Client: My target is a BrnT family toxin from Actinomycetota: MVQIHRRVHERHPELDAGDVEAAWENYRFAAVRVPGEQEMRTGYDPHGRYIEMVGVLLADGVWLIYHAMTPPSKKTLKEIESARRRGY

The starting nanobody is: ELQLVESGGGLVQAGGSLTVSCAASGRISDDRYWGWSRQAPGKERELVAGILLGIATYYADSVKGRFTISRDNAKNTLYLQMNSLKPEDTAMYYCAAAEDEGAPLDDVNAMDYWGQGTQVTVSG

Computed backbone of the complex, before any changes:
């Protein structure tokens, strides 16, 4: 149900597809970018790393995670902080 | 610097079809978000279609089912096939690309590179 794009590991060799998949499925924070089509999530992988991820929903119903990084960017951390203040 | 050049605009009758093209300079990667926006006179620009990684597509509700985006990686060219055209589709059509990997697919303000546009006019 989730596919990790090969560019994630190519750009971030420390991130294996399994680690990113685990963080995506057991996410701690999620924000809708485009309803029904694109989400940003953050979550912890099995190594305890906090991972920022972006995925798109493909036509076959598979989530393609094409962006992941650890630790999350300052922009993402501010987005999470702002959402928590609003009760999200 | 990435340069985008549109072509293929013209006058077409309502109900007709038209394909517009966008040629990118040789520096664009196939993993960037490419898309088409449009701006009608007196209106704000809106993103109408985009393609990511050659496989994920976005369409605005106003064009879904009528417009098809595709890219030819060998030619570094993006296409928009527009079918069942309506007078409301009359606009300057701009090719655009995002630098940011995580940019929202429907946000015209997230686009970093823009072409000069090609006019599409739908009569009737």
């Amino acid at each position: 149900m989730v596919q990790i794009h090969r560019r994630v590991h190519e750009r971030h060799p420390e991130l294996d597809a399994g680690d990113v998949e685990a963080a995506w499925e057991n996410y701690r924070f999620a924000a809708v970018r485009v309803p029904g089509e694109q989400e940003m999530r953050t979550g912890y992988d099995p190594h305890g790393r906090y991972i920022e991820m972006v995925g798109v929903l493909l036509a076959d119903g598979v989530w393609l995670i094409y962006h992941a990084m650890t630790p999350p960017s300052k922009k993402t951390l501010k987005e999470i902080e702002s959402a928590r203040r609003r009760g999200y | 610097e990435l340069q985008l050049v549109e072509s293929g605009g013209g006058l077409v009758q309502a109900g007709g079809s038209l394909t517009v093209s966008c040629a990118a300079s040789g520096r664009i990667s196939d993993d960037r978000y490419w898309g088409w926006s449009r701006q009608a006179p007196g209106k704000e620009r809106e993103l109408v279609a985009g393609i990511l990684l050659g496989i994920a597509t976005y369409y605005a509700d106003s064009v879904k089912g009528r417009f098809t985006i595709s890219r030819d990686n060998a030619k570094n060219t993006l296409y928009l096939q527009m079918n069942s055209l309506k007078p409301e589709d009359t606009a300057m059509y701009y090719c655009a690309a995002a630098e940011d990997e995580g940019a929202p697919l429907d946000d015209v303000n997230a686009m970093d590179y823009w072409g000069q546009g090609t006019q599409v006019t739908v009569s009737g």

How does it sit?

Consultant: All structures and binding effects here are computed, not measured in a laboratory. In CDR1, Asp31 forms salt bridges with the target's helical Arg7 and Arg11. CDR2 lays Leu52, Leu53, Ala56 and Tyr58 across target His5, Val34, Val56 and Tyr66. In CDR3, Glu101 pairs with the same arginines, while residues 102 to 106 run along target Arg33, Val34 and Gln38, largely through backbone hydrogen bonds.

Client: With that as the parent sequence, what do Y58F and E101D do?

Consultant: Predicted affinity falls. Tyr58, which rests on target Val34, loses its hydroxyl, and the shorter Asp101 may struggle to reach target Arg7, Arg11 and His67. No reliable pose emerges to check this.

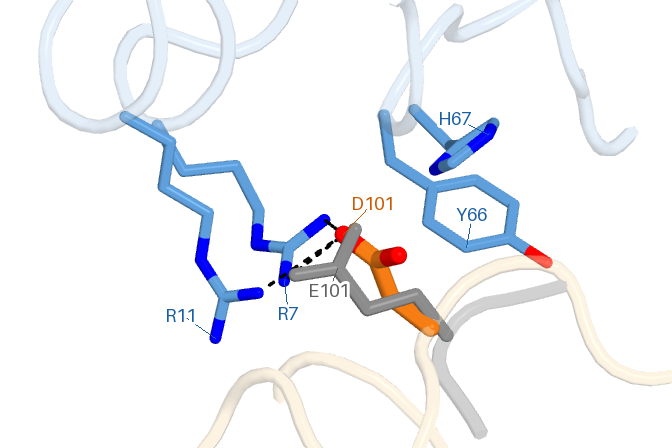
E101D near target Arg7, Arg11, Tyr66 and His67, with the old side chain gray, the new orange and target residues blue. The close-ups each come from a single predicted structure, whose polar contacts are dashed; only those that persist from model to model count as bonds in the text.

Client: What about E101I with L105P?

Consultant: This design is predicted to bind more weakly. Its placement is uncertain, but isoleucine cannot keep Glu101's salt bridges, and proline, lacking an amide hydrogen, might break Leu105's backbone bond to target Gln38.

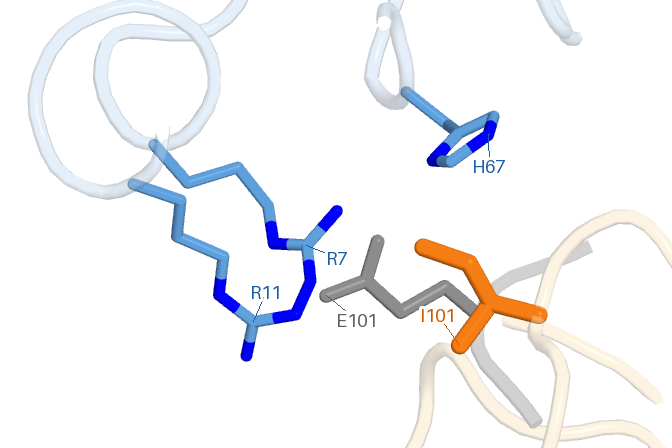
E101I beside target Arg7, Arg11 and His67.

Client: And E101T with D106N?

Consultant: Predicted affinity rises, making this the parent sequence. Thr101 gives up the salt bridges but keeps a backbone hydrogen bond to target Tyr66 and packs against that residue. Asn106 only grazes target Val34, where Asp106 rested. Binder Leu52 and Leu53 gain contact with target Val56 and Arg7, respectively, so packing may outweigh the lost charge pairing.

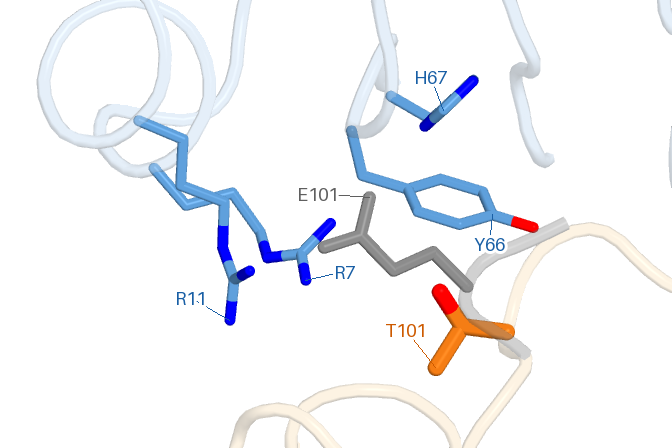
E101T with target Arg7, Arg11, Tyr66 and His67.

Client: How do T57R, A103T and P104W fare?

Consultant: Predicted affinity falls sharply. In the parent sequence, Thr57 brushes target Glu37, Ala103 bonds through backbone to target Gln38, and Pro104 lies against target Arg33. The larger replacements may crowd these strands, though there is no dependable pose.

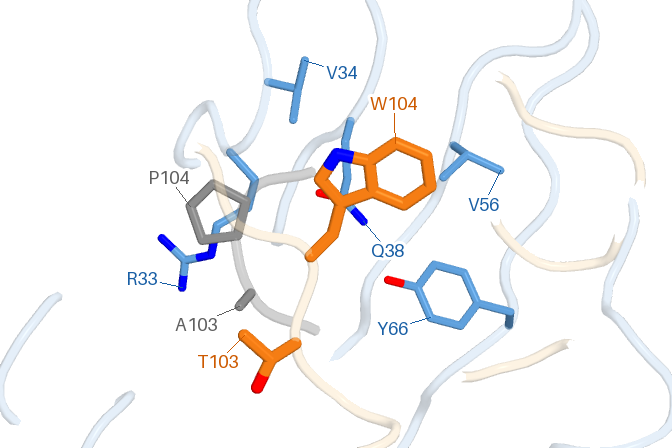
P104W and A103T amid target Arg33, Val34, Gln38, Val56 and Tyr66.

Client: What happens with D31L and G102I?

Consultant: Much weaker binding is predicted, with no trustworthy placement. Leucine cannot replace Asp31's salt bridges, and isoleucine may fit poorly where Gly102 skims target Arg33 and Val54.

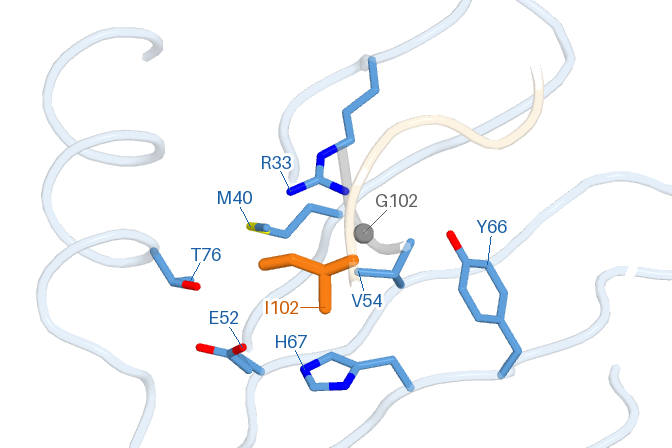
G102I among target residues including Arg33, Val54, Tyr66 and His67.

Client: And P104Q with L105I?

Consultant: Predicted affinity falls steeply. Both positions keep their partners, Gln104 adds a hydrogen bond to target Arg33's backbone, and Ile105 reaches target Val34. Binder Ala56 leaves target Val56, but the contacts hardly explain such a drop.

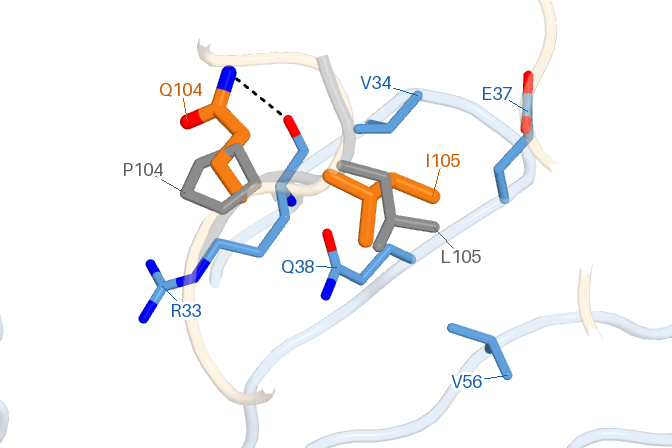
L105I and P104Q beside target Arg33, Val34, Glu37, Gln38 and Val56.

Client: What of G102T and A103G?

Consultant: The pair is predicted to bind more tightly and joins the parent sequence. Where glycine made only glancing contact, Thr102 nestles against target Val54 and His67 and makes a backbone bond to target Arg33. Gly103 keeps the bond to target Gln38, while Thr101 stops packing against target Tyr66. Threonine may fill a small space, helped by a flexible neighbor.

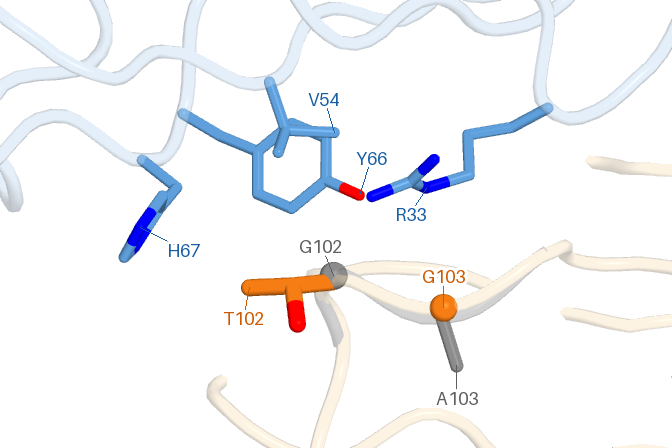
G102T and A103G with target Arg33, Val54, Tyr66 and His67.

Client: How about L52S and Y59G?

Consultant: Predicted affinity falls. Small, polar Ser52 loses leucine's hydrophobic contacts with target Val56 and Tyr66. Position 59 still only grazes target Glu37, but binder Asp61 now approaches that glutamate and may repel it.

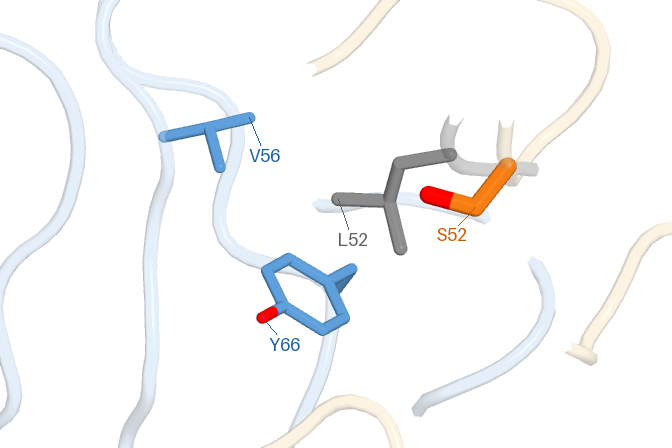
L52S beside target Val56 and Tyr66.

Client: What do A56V, T101P and L105H give?

Consultant: Tighter binding is predicted, and all three enter the parent sequence. Pro101 keeps the backbone bond to target Tyr66 and restores packing there, perhaps also stiffening the loop. His105 retains leucine's contacts with target Gln38 and adds a hydrogen bond through its polar ring. The binder's new Val56 has no stable contact, and its Thr57 takes over target Val56 from Ala56 and Leu52. No single swap can be credited.

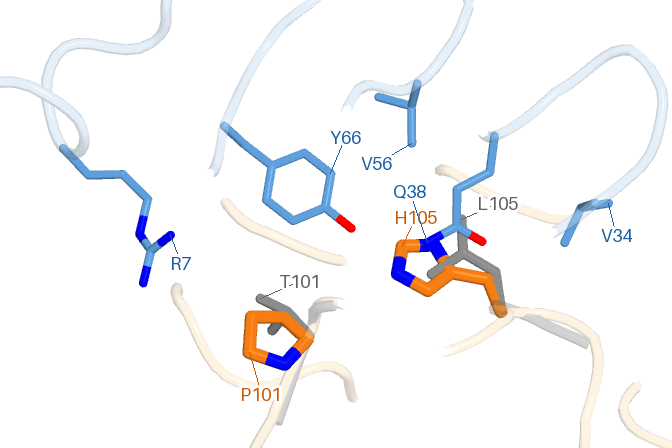
L105H and T101P amid target Arg7, Val34, Gln38, Val56 and Tyr66.

Client: And D31A with G103A?

Consultant: Predicted affinity falls a long way. Ala31 touches target Tyr66 but forfeits both salt bridges, and several CDR2 contacts disappear. Ala103 keeps the backbone bond to target Gln38, so the missing charge seems the likelier cause.

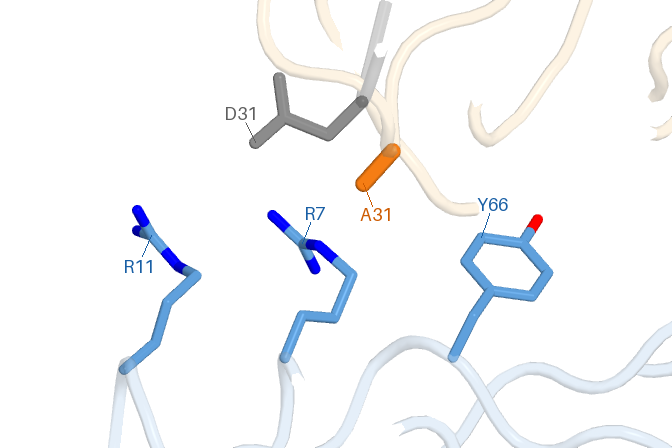
D31A near target Arg7, Arg11 and Tyr66.

Client: What about L52F, Y59T and P104R?

Consultant: This design is predicted to bind far more weakly. Phe52 still meets target Tyr66, Thr59 stays peripheral, and Arg104 adds a bond to target Arg33's backbone. However, His105 loses its side-chain bond to target Gln38, possibly because the loop misses proline's rigidity.

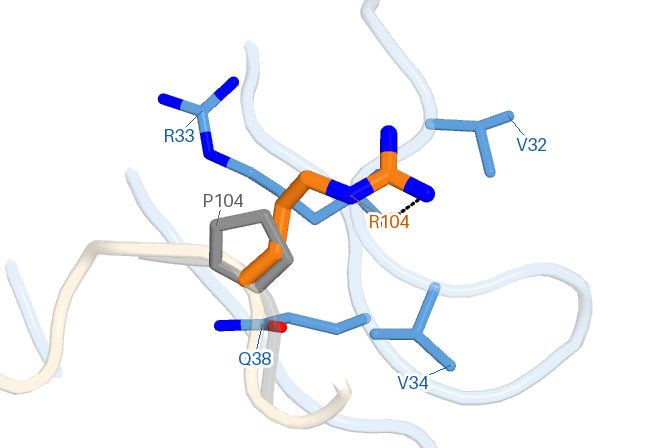
P104R beside target Val32, Arg33, Val34 and Gln38.

Client: How do D100S, P104N and N106Y compare?

Consultant: Predicted affinity falls greatly, and the pose is unresolved. Asp100 has no regular partner to lose, so disturbing Pro104 on target Arg33 or Asn106 on target Val34 may matter more.

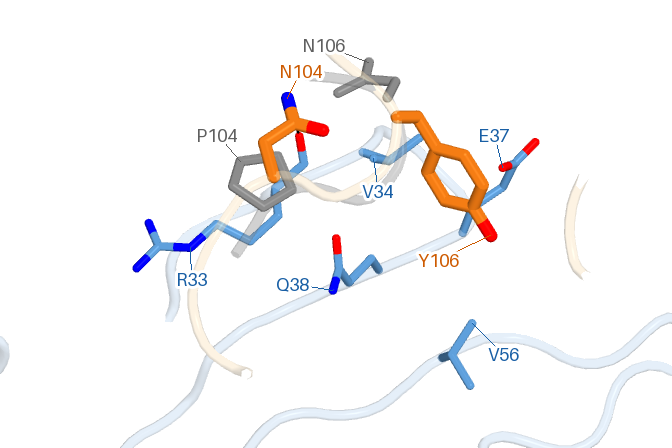
N106Y and P104N with target Arg33, Val34, Glu37, Gln38 and Val56.

Client: And Y58T with D100S?

Consultant: Far weaker binding is expected. Threonine seems too short to replace Tyr58's ring on target Val34, and binder Lys64 loses a salt bridge to target Glu37. Position 100 stays unengaged, and contacts gained elsewhere apparently do not compensate.

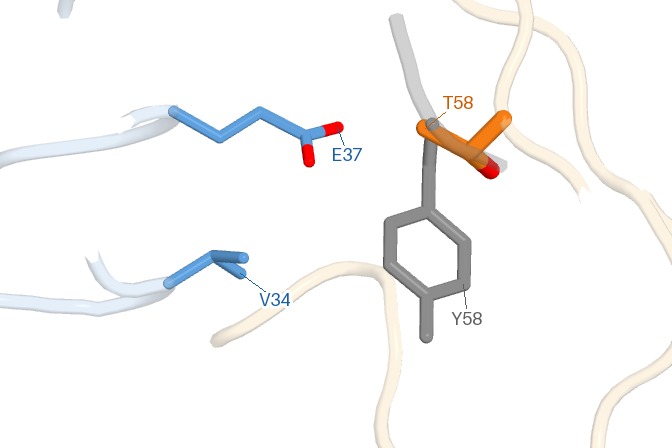
Y58T near target Val34 and Glu37.

Client: What follows from D31T, Y59F and T102Y?

Consultant: Predicted affinity falls heavily. Tyr102 trades target Val54 and His67 for others, including hydrogen bonds to target Thr76 and Glu79. Meanwhile, Thr31 loses the salt bridges and Phe59 its light touch on target Glu37. New contacts need not repay those surrendered.

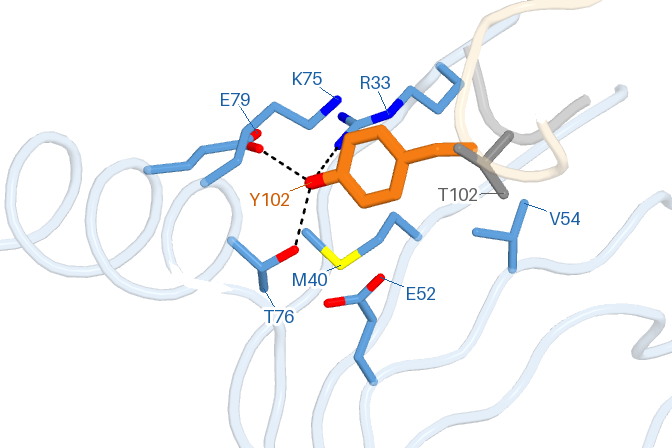
T102Y among target Arg33, Met40, Glu52, Val54, Lys75, Thr76 and Glu79.

Client: How about D31Q and G103L?

Consultant: They are predicted to weaken binding greatly. Gln31 hydrogen-bonds to target Arg7, but a neutral amide is probably a poor substitute for a charge shared between arginines. Leu103 preserves the backbone bond to target Gln38, though it may restrict the loop.

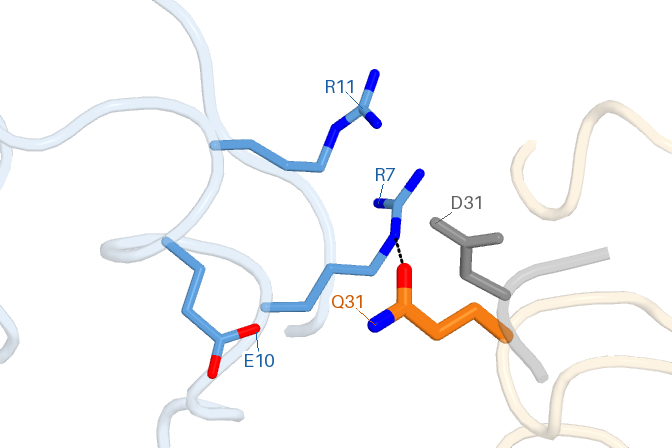
D31Q beside target Arg7, Glu10 and Arg11.

Client: And T102A with N106D?

Consultant: There is a large fall in predicted affinity. Ala102 keeps target Arg33 and His67 but no longer reaches target Val54, perhaps leaving a gap. Asp106 rests on target Val34 as asparagine does, although its charge could also contribute.

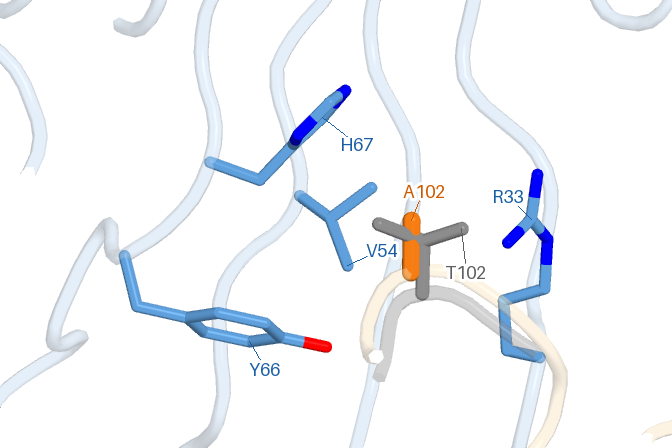
T102A with target Arg33, Val54, Tyr66 and His67.

Client: What do Y58Q and N106S do?

Consultant: The design is predicted to bind much more weakly. Both positions stop packing against target Val34, suggesting that this hydrophobic side chain needs covering. Pro101's packing also moves from target Tyr66 to His67.

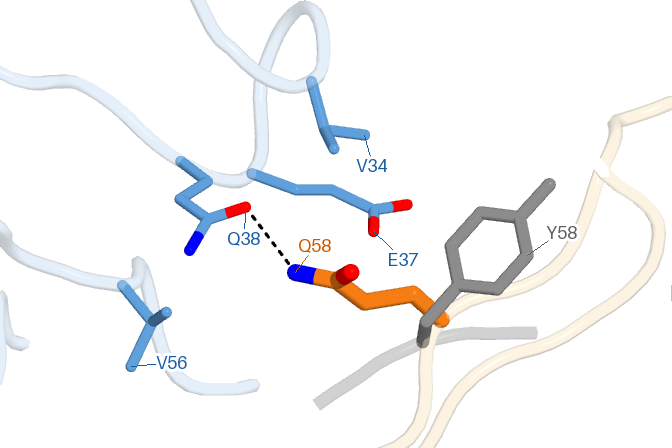
Y58Q near target Val34, Glu37, Gln38 and Val56.

Client: What about L53I, T57V and N106V?

Consultant: Predicted affinity falls sharply, and the binder shifts position. Ile53 loses target Arg7, Val57 moves from target Val56 to Gln38 and Tyr66, and Val106 leaves target Val34. Pro101 also loses its hold on target Tyr66, which may be costly.

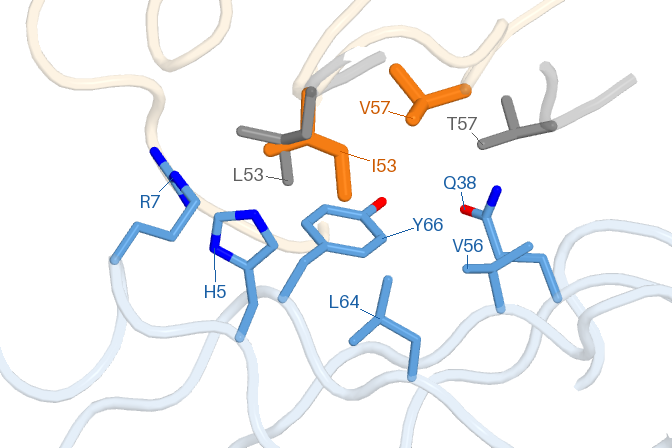
L53I and T57V amid target His5, Arg7, Gln38, Val56, Leu64 and Tyr66.

Client: And L52A, L53N and T102Q?

Consultant: Binding is predicted to be far weaker. No convincing pose emerges, but replacing both leucines probably strips hydrophobic cover from target Tyr66, and glutamine may be too long for Thr102's niche by target Val54.

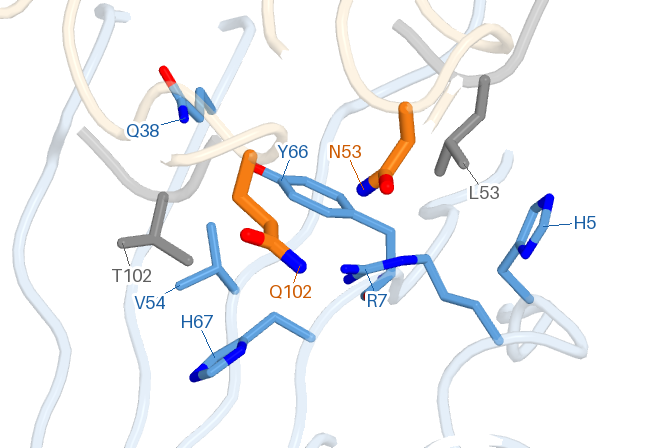
T102Q and L53N laid onto the parent sequence's pose, with target His5, Arg7, Gln38, Val54, Tyr66 and His67.

Client: Which design ranks best overall?

Consultant: The one carrying A56V, E101P, G102T, A103G, L105H and D106N. It has a confidently modelled interface and is predicted to bind far more tightly than the start: ELQLVESGGGLVQAGGSLTVSCAASGRISDDRYWGWSRQAPGKERELVAGILLGIVTYYADSVKGRFTISRDNAKNTLYLQMNSLKPEDTAMYYCAAAEDPTGPHNDVNAMDYWGQGTQVTVSG

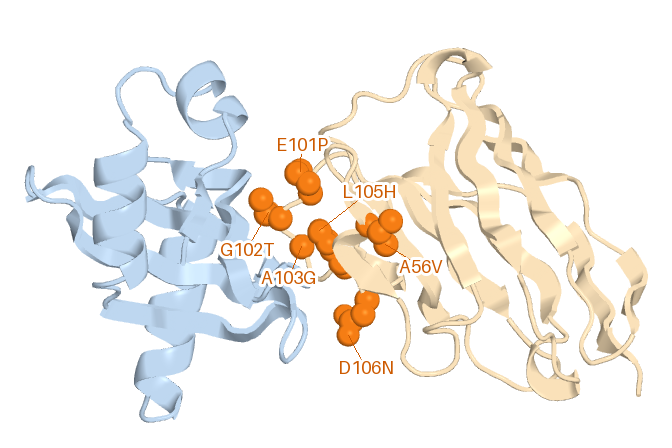
The whole final complex, with the target pale blue, the binder pale orange and side chains that differ from the start as orange spheres.

Client: So what does this target want from a binder?

Consultant: The swaps come in groups, so preferences at single positions are inferences. The predictions favor a negative charge at binder position 31, facing target Arg7 and Arg11. In CDR2, they favor leucines at 52 and 53 over target Tyr66, Thr57 on target Val56, and Tyr58 on target Val34, which binder Asn106 also covers. Framework Lys64 pairs with target Glu37.

In CDR3, they favor compact residues that allow backbone bonding to the target's strands: Pro101 at target Tyr66, Thr102 by target Arg33, Val54 and His67, and Gly103 at target Gln38. Rigid Pro104 then rests on target Arg33, and polar His105 bonds to target Gln38. They argue against neutralizing Asp31, trimming CDR2's hydrophobic side chains, replacing Pro104, or putting bulky residues at 102 and 103.